# Tuning a nanobody against a Paenibacillus terrae spore germination protein

The target is a spore germination protein from Paenibacillus terrae, possibly a single domain of it: MSTSIEVNEASLRKEFDHCSDIVFRSFRLRDQTLLLLVYFDGMTRLQSVEDNILTPLLFSGLPQGIDRIQSLGEMFGREWLPLTDVKKDKSLKDLVHHILQGSLGILVEGEASALSVQ

The starting nanobody, numbered sequentially along its chain: QVQLVETGGGLVQAGGSLRLSCVASGGTISDYAVGWFRQAPGKERDFVAGISTSGRATYYQDSVKGRFTISRDNAKNTVYLQMNSLKPEDTAVYYCKAIDLRGSRNGFAEEVWGRGTLVTVSS

The two are predicted to dock like this:
């Protein structure tokens, strides 16, 4: 998949173009890094993700490191180990598959992988 | 649409306490995650404390843990920062920031900053 959120978003919008309940929400982190969340509206776990992962991420920023997707996945896994399935998606096909299964998709500008959080 | 105003800053001796308020108008603060930030002279704006939309999750910079408490009162449309055991290094302009985590679909999350309130801690 591309390192550009804009390119990946365009592809994802095509994949979900007949889905009225798909949500694309963008955030700009403190260091100006662009983040895109993709998920189906009405996910029962989204409040917990907002409270425990997005809130600290949006205020404190991304983990440091070369592979920010891997570092972010490890942070989510530690926060949610007993209840969370966190996967690194190297292709849009895998990401689309996980979103269709109810996962939250997370893309970071500059990264060629995404995360799926269930 | 939401606007934020910080109050409660001032001059206080080291070891003292202050309570900052972030009062929202033009919208409902309960839809927002809220954080306090501070900017000391010559420094960048740094994170201090954050609170989730539900109020159940709170986060603190290590240097303020145990001394500062963030809380929210959604009925008063207000988020607080209780600052105890203040130190001269806590001197800064304090800002609140609100982020609409439930903002419009297919767009950027809305972010709003307050104007800031000065806290000066004398030794």
């Amino acid at each position: 998949m591309s390192t550009s959120i804009e390119v990946n978003e365009a592809s994802l919008r095509k994949e979900f173009d007949h889905c009225s309940d798909i949500v694309f929400r963008s955030f700009r982190l403190r260091d100006q890094t662009l983040l895109l969340l993709v998920y189906f509206d009405g996910m029962t776990r989204l409040q917990s993700v907002e409270d425990n992962i997005l809130t600290p991420l949006l205020f404190s920023g991304l983990p440091q490191g070369i592979d920010r997707i891997q570092s972010l996945g490890e942070m989510f896994g530690r926060e949610w180990l007993p209840l969370t399935d966190v996967k690194k998606d190297k292709s849009l096909k895998d990401l689309v598959h996980h979103i269709l299964q109810g996962s939250l998709g997370i893309l970071v500008e500059g990264e060629a992988s995404a995360l799926s959080v269930q | 649409q939401v606007q934020l105003v910080e109050t409660g800053g001032g001059l206080v001796q080291a070891g003292g306490s202050l309570r900052l308020s972030c009062v929202a108008s033009g919208g409902t603060i309960s839809d927002y995650a809220v954080g306090w930030f501070r900017q000391a002279p010559g420094k960048e704006r740094d994170f201090v404390a954050g609170i989730s939309t539900s109020g159940r999750a709170t986060y603190y910079q290590d240097s303020v843990k145990g001394r500062f408490t963030i809380s929210r009162d959604n009925a008063k449309n207000t988020v607080y920062l209780q600052m105890n055991s203040l130190k001269p290094e806590d001197t800064a302009v304090y800002y609140c920031k609100a982020i609409d985590l439930r903002g419009s679909r297919n767009g950027f999350a809305e972010e709003v900053w307050g104007r800031g309130t000065l806290v000066t801690v004398s030794s």

All structures and binding effects here come from computation, not experiment.

## What do G103Y and E111D do in the nanobody's CDR3?

Predicted binding is weaker. The new tyrosine only grazes the target's R25 and S26, and the shorter aspartate loses a faint contact with target R28. Nearby, binder L101 leaves target F27 and binder R102 loses its salt bridge to target E50. The loop seems to be disturbed for little return, though either swap could be responsible.

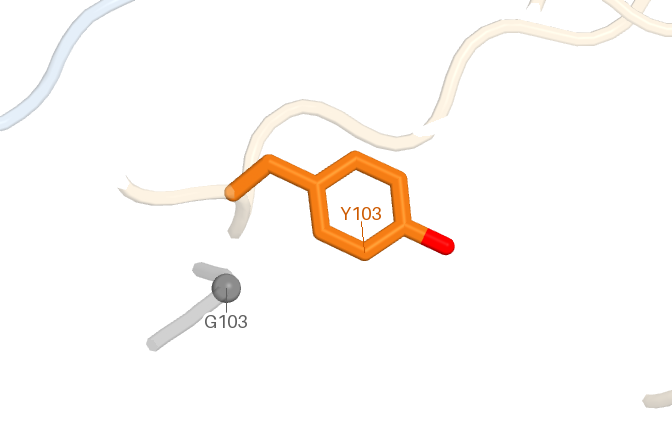
G103Y, with the old side chain gray and the new one orange; target residues, blue in these close-ups, are too distant to appear here. Here and below, any dashes link polar atoms that lie close in one sampled model; the discussion ignores those that don't recur across predictions.

## How does S54R fare in CDR2?

Predicted binding is about the same. Serine hydrogen-bonds to target D51, whereas arginine lies against target Q47. That new packing may offset the loss of both the hydrogen bond and binder R102's salt bridge. The starting sequence remains the working design.

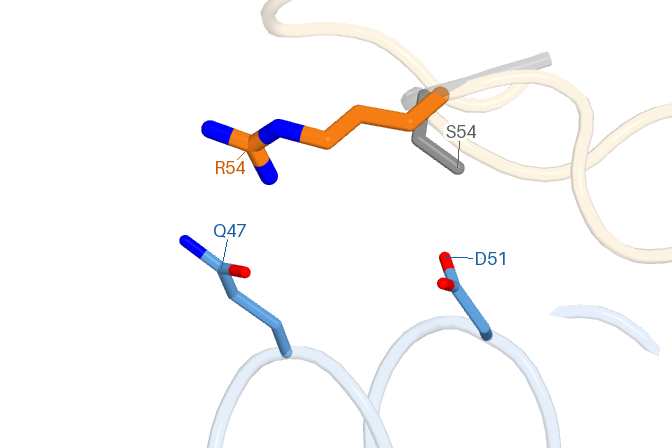
S54R with target Q47 and D51.

## What happens with T53P and A57G?

These CDR2 swaps make predicted binding stronger, and both enter the working design. Locally they give up contacts: proline cannot keep threonine's hydrogen bond to target Q47, and glycine hardly reaches target D51, where alanine rested.

The gains come elsewhere. Binder R56 now hydrogen-bonds to Q47, while binder I99 and R102 pack against target F27 and E50, respectively. A rigid proline and a flexible glycine may together reshape the loop for a better fit.

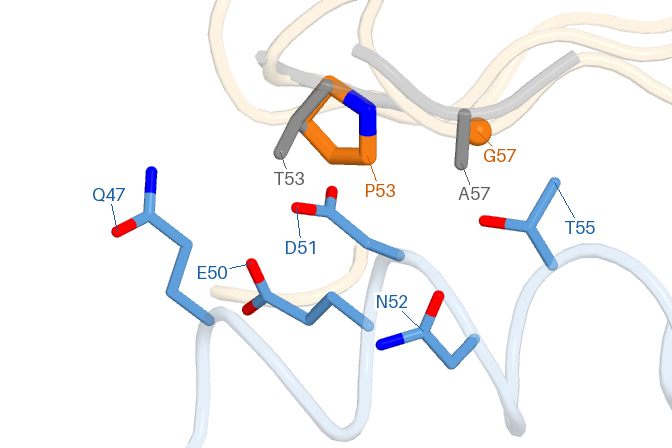
T53P and A57G with target Q47, E50, D51 and T55.

## Where do A33D and S52N lead?

To much weaker predicted binding. In CDR1, aspartate gains a hydrogen bond to target T55 but puts a charge against the hydrophobic L58 and F59, where alanine simply touched F59. In CDR2, asparagine loses serine's bond to target D51, and binder S54 and R56 lose theirs too. Burying a charge and dismantling this polar network are both plausible costs.

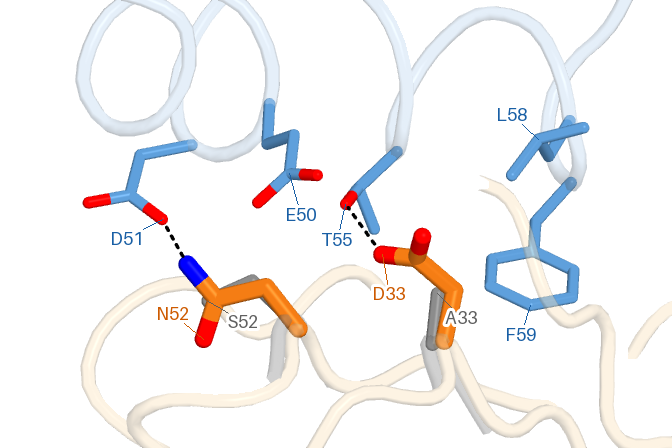
A33D and S52N with target D51, T55, L58 and F59.

## What about K97F with S104G?

This CDR3 variant has weaker predicted binding. Phenylalanine leans on target F59, as lysine already did, while binder I99 loses its contact there, perhaps through crowding. Glycine drops serine's backbone hydrogen bond to target R25, and binder D100 loses its own, suggesting a looser loop.

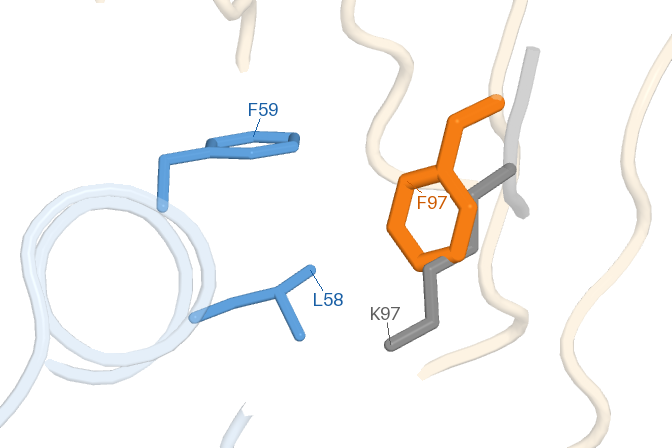
K97F with target L58 and F59.

## What is the effect of R102S and S104N?

Predicted binding hardly changes, and the pair is set aside. Serine gives up arginine's packing and salt bridge with target E50, and asparagine lacks the old backbone bond to target R25. The contacts don't explain the even result, but that exposed salt bridge appears dispensable.

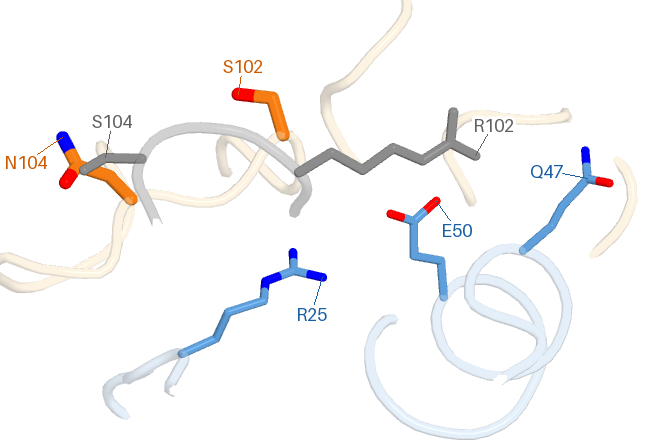
R102S and S104N with target R25, Q47 and E50.

## How do G35D and K97R turn out?

Predicted binding is far weaker, and the complex cannot be modelled with confidence. Previously, binder G35 in CDR1 skimmed target F59 and binder K97 rested against it. A carboxylate beside that ring, or arginine's bulkier tip, could be hard to accommodate, but without a reliable structure this is a guess.

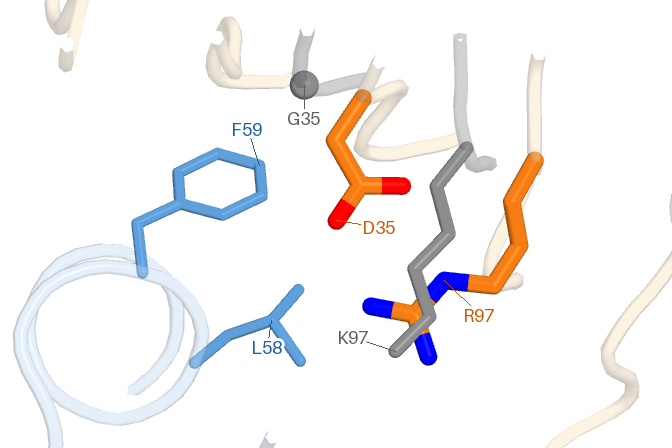
G35D and K97R with target L58 and F59.

## What comes of G57A and N106Y?

The pair weakens predicted binding. Restoring alanine in CDR2 recovers packing on target D51. In CDR3, tyrosine reaches target R13 but abandons asparagine's hydrogen bonds to the backbone of target F24, and binder G107 lets go of F24 too. Fraying this pairing with the target's strand may outweigh the new contacts.

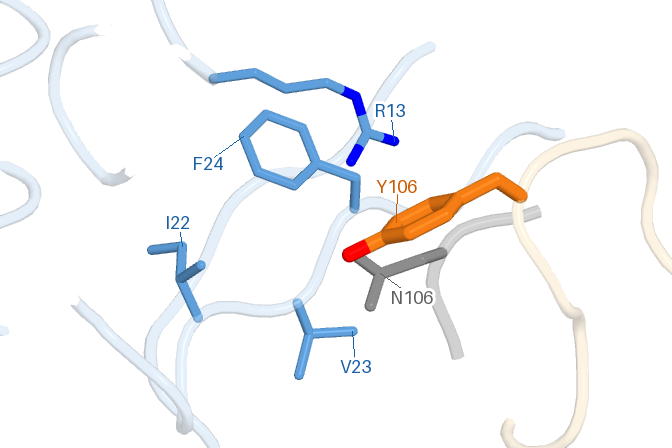
N106Y with target R13, V23 and F24.

## What does I99G do?

Predicted binding becomes weaker. This CDR3 isoleucine sits against a hydrophobic cluster of target F27, L58 and F59, whereas glycine only brushes L58. Backbone bonds from binder S104, R105 and N106 also disappear, so the branched side chain probably both fills the patch and steadies the loop.

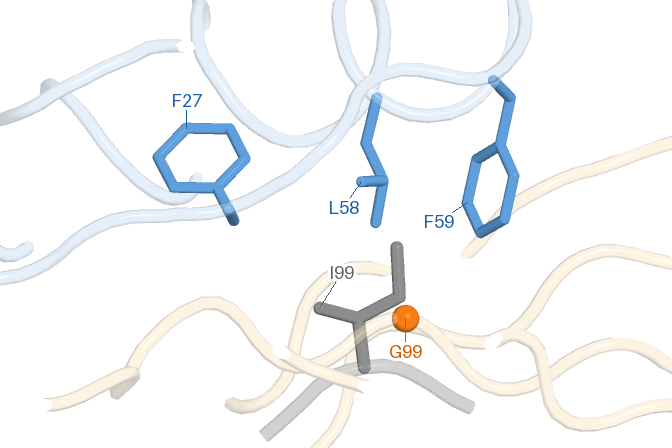
I99G with target F27, L58 and F59.

## How does F108L compare?

Predicted binding is stronger, and this CDR3 swap joins the working design. Phenylalanine lay against target S26 and L34; leucine keeps S26 and exchanges L34 for F27. A smaller, more adaptable hydrophobic side chain seems to settle better along this strand.

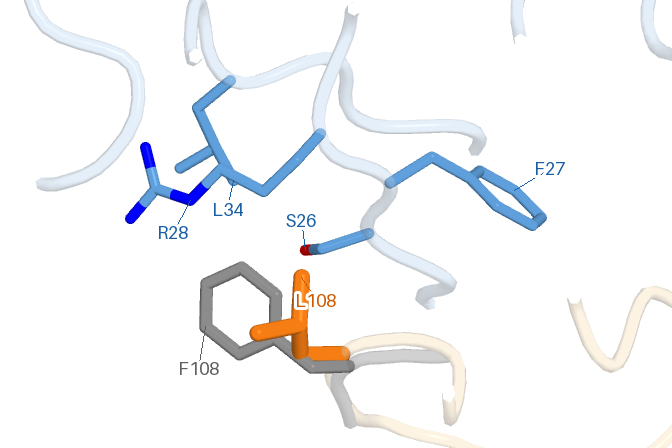
F108L with target S26, F27 and L34.

## What follows from R102K and E111Y?

Predicted binding stays roughly level, so neither swap is kept. Lysine loses arginine's hold on target E50. Tyrosine hydrogen-bonds to the backbone of target R28 and L58, where glutamate only grazed R28. Gains and losses may cancel, and once more the salt bridge looks optional.

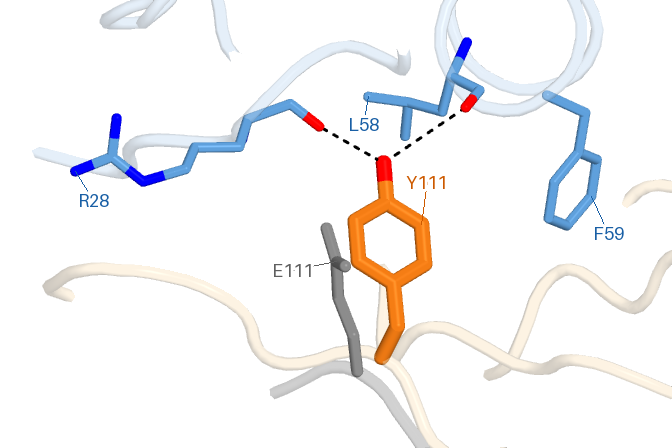
E111Y with target R28, L58 and F59.

## What happens with T28S and L108F?

The variant's predicted binding is weaker. Neither threonine nor serine at CDR1 position 28 keeps a contact with the target. The restored phenylalanine moves from target F27 back to L34, and binder D100 loses its backbone bond to target R25. Given the earlier result for F108L alone, the reversal is the likelier cause.

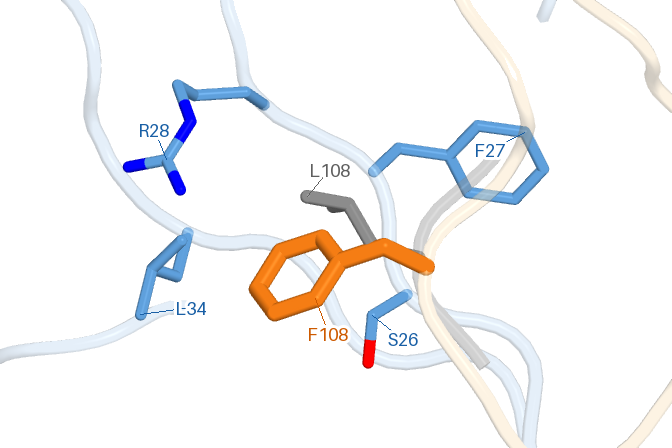
L108F with target S26, F27 and L34.

## How does L101R play out in CDR3?

Predicted binding is much weaker. Arginine forms a salt bridge with target E50 and a backbone bond to R25, but surrenders leucine's packing on target F27. Binder D100 also loses its backbone bond to R25. Charge pairing apparently cannot replace a snug hydrophobic fit here.

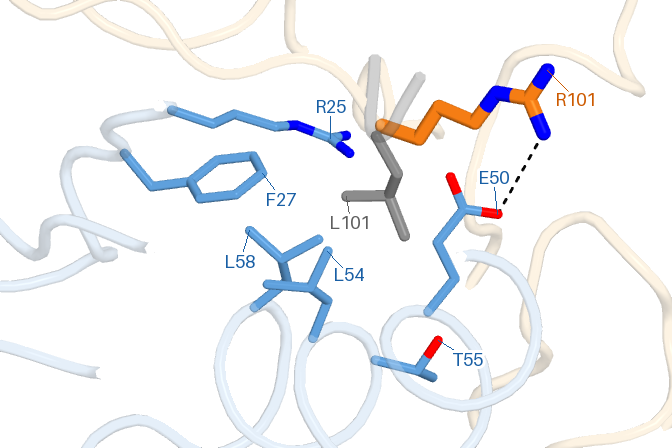
L101R with target R25, F27 and E50.

## What do G103W and R105H change?

Together they strengthen predicted binding, and both go into the working design. Glycine offered just a backbone bond to target R25. Tryptophan nestles among target L37, Y39, L46, V49, E50, L54 and L104, hydrogen-bonding to E50 and, through its backbone, to Y39. Histidine packs against R25 and makes a backbone bond to it, where arginine barely reached.

Binder D100 gains a salt bridge to R25, while binder R102 releases E50. Filling the largely hydrophobic pocket is an appealing explanation, though the swaps were not tested separately. The earlier tyrosine at 103, with different partners, never entered this pocket, so an aromatic ring is no guarantee.

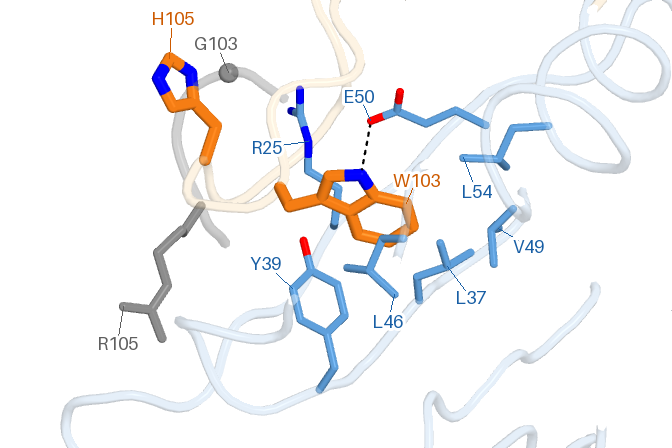
G103W and R105H, with the old binder overlaid on the new pose, beside target R25, L37, Y39, L46, V49, E50 and L54.

## What about V34L and S104A?

Predicted binding is far weaker. Leucine in CDR1 grazes target F59 just as valine did, and alanine in CDR3 trades serine's faint contacts with target Y39 and D41 for equally faint ones with F24 and R25. The damage looks indirect: binder D100 loses both links to R25, binder R102 brings its positive charge close to that arginine, and binder W103 slips off target L37.

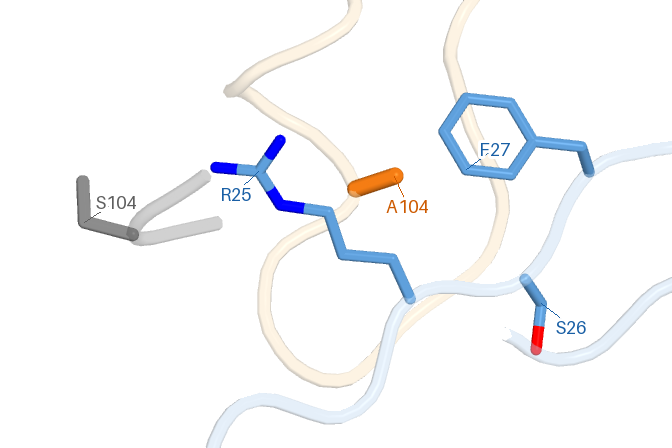
S104A, with the old binder overlaid on the new pose, beside target R25, S26 and F27.

## Where do N106D and G107P take the design?

Predicted binding turns much weaker, and the nanobody shifts on the target. Asparagine touched target V23 and bonded to the backbone of F24; aspartate holds nothing steadily. Glycine's backbone bonded to target F24, R25 and S26, while proline rests on F27 and L58 instead. Proline has no backbone NH to donate, so it plausibly breaks the strand pairing, though aspartate may contribute.

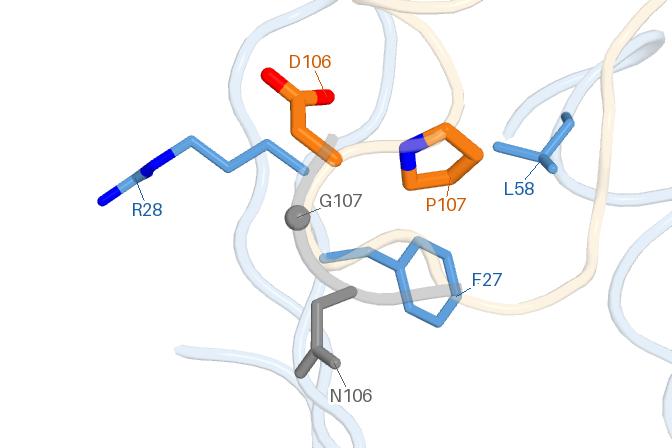
N106D and G107P, with the old binder overlaid on the new pose, beside target F27, R28 and L58.

## How does L101F fare?

The swap leaves predicted binding far weaker. Phenylalanine keeps target E50 and L54 and adds L58 but, like arginine before it, loses F27. Binder W103 comes away from target L37, and binder D100 drops its backbone bond to R25. This site seems to need leucine's shape as well as its hydrophobicity.

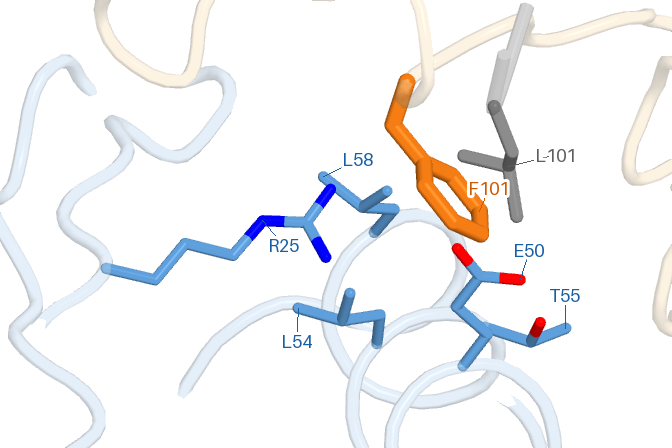
L101F, with the old binder overlaid on the new pose, beside target E50, L54 and L58.

## What does D100S do?

Much weaker predicted binding results. Serine retains the backbone bond to target R25 but cannot form aspartate's salt bridge. Binder H105 loses its bond to R25, and binder W103 loses touch with target V49 and L104. The charge pair probably braces the loop that seats the tryptophan.

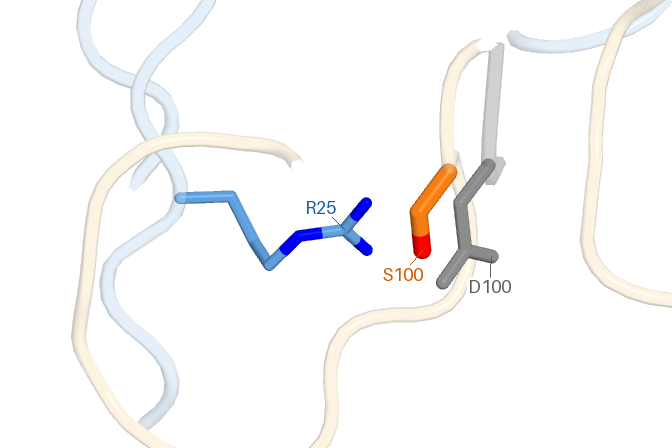
D100S with target R25.

## What does this target want from a binder?

The best design carries T53P, A57G, G103W, R105H and F108L, and its predicted binding is far stronger than the starting nanobody's: QVQLVETGGGLVQAGGSLRLSCVASGGTISDYAVGWFRQAPGKERDFVAGISPSGRGTYYQDSVKGRFTISRDNAKNTVYLQMNSLKPEDTAVYYCKAIDLRWSHNGLAEEVWGRGTLVTVSS

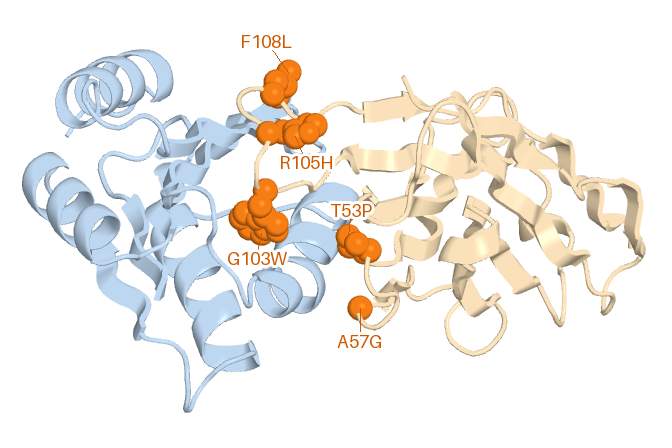
The final complex, with the target pale blue, the binder pale orange and the changed side chains as orange spheres.

The predictions favor well-fitted hydrophobic side chains in CDR3: I99 against target F27, L58 and F59, leucines at 101 and 108 touching F27, and tryptophan at 103 in the pocket lined by target L37, Y39, L46, V49 and L54. They also favor an acidic D100 facing target R25, with H105 alongside, and N106, G107 and A109 bonding to the backbone of the target's F24 to S26 strand.

In CDR2, the preferred arrangement has serines at 52 and 54 bonding to target D51 and R56 reaching target Q47, supported by the P53 and G57 pair.

The modelled results argue against adding charge or bulk around target F59, putting arginine or phenylalanine at binder 101, stripping the side chain from 99, or disrupting the strand pairing at 106 and 107. Salt bridges deserve individual judgment: the one to target R25 appears important, while those to E50 seem to offer little.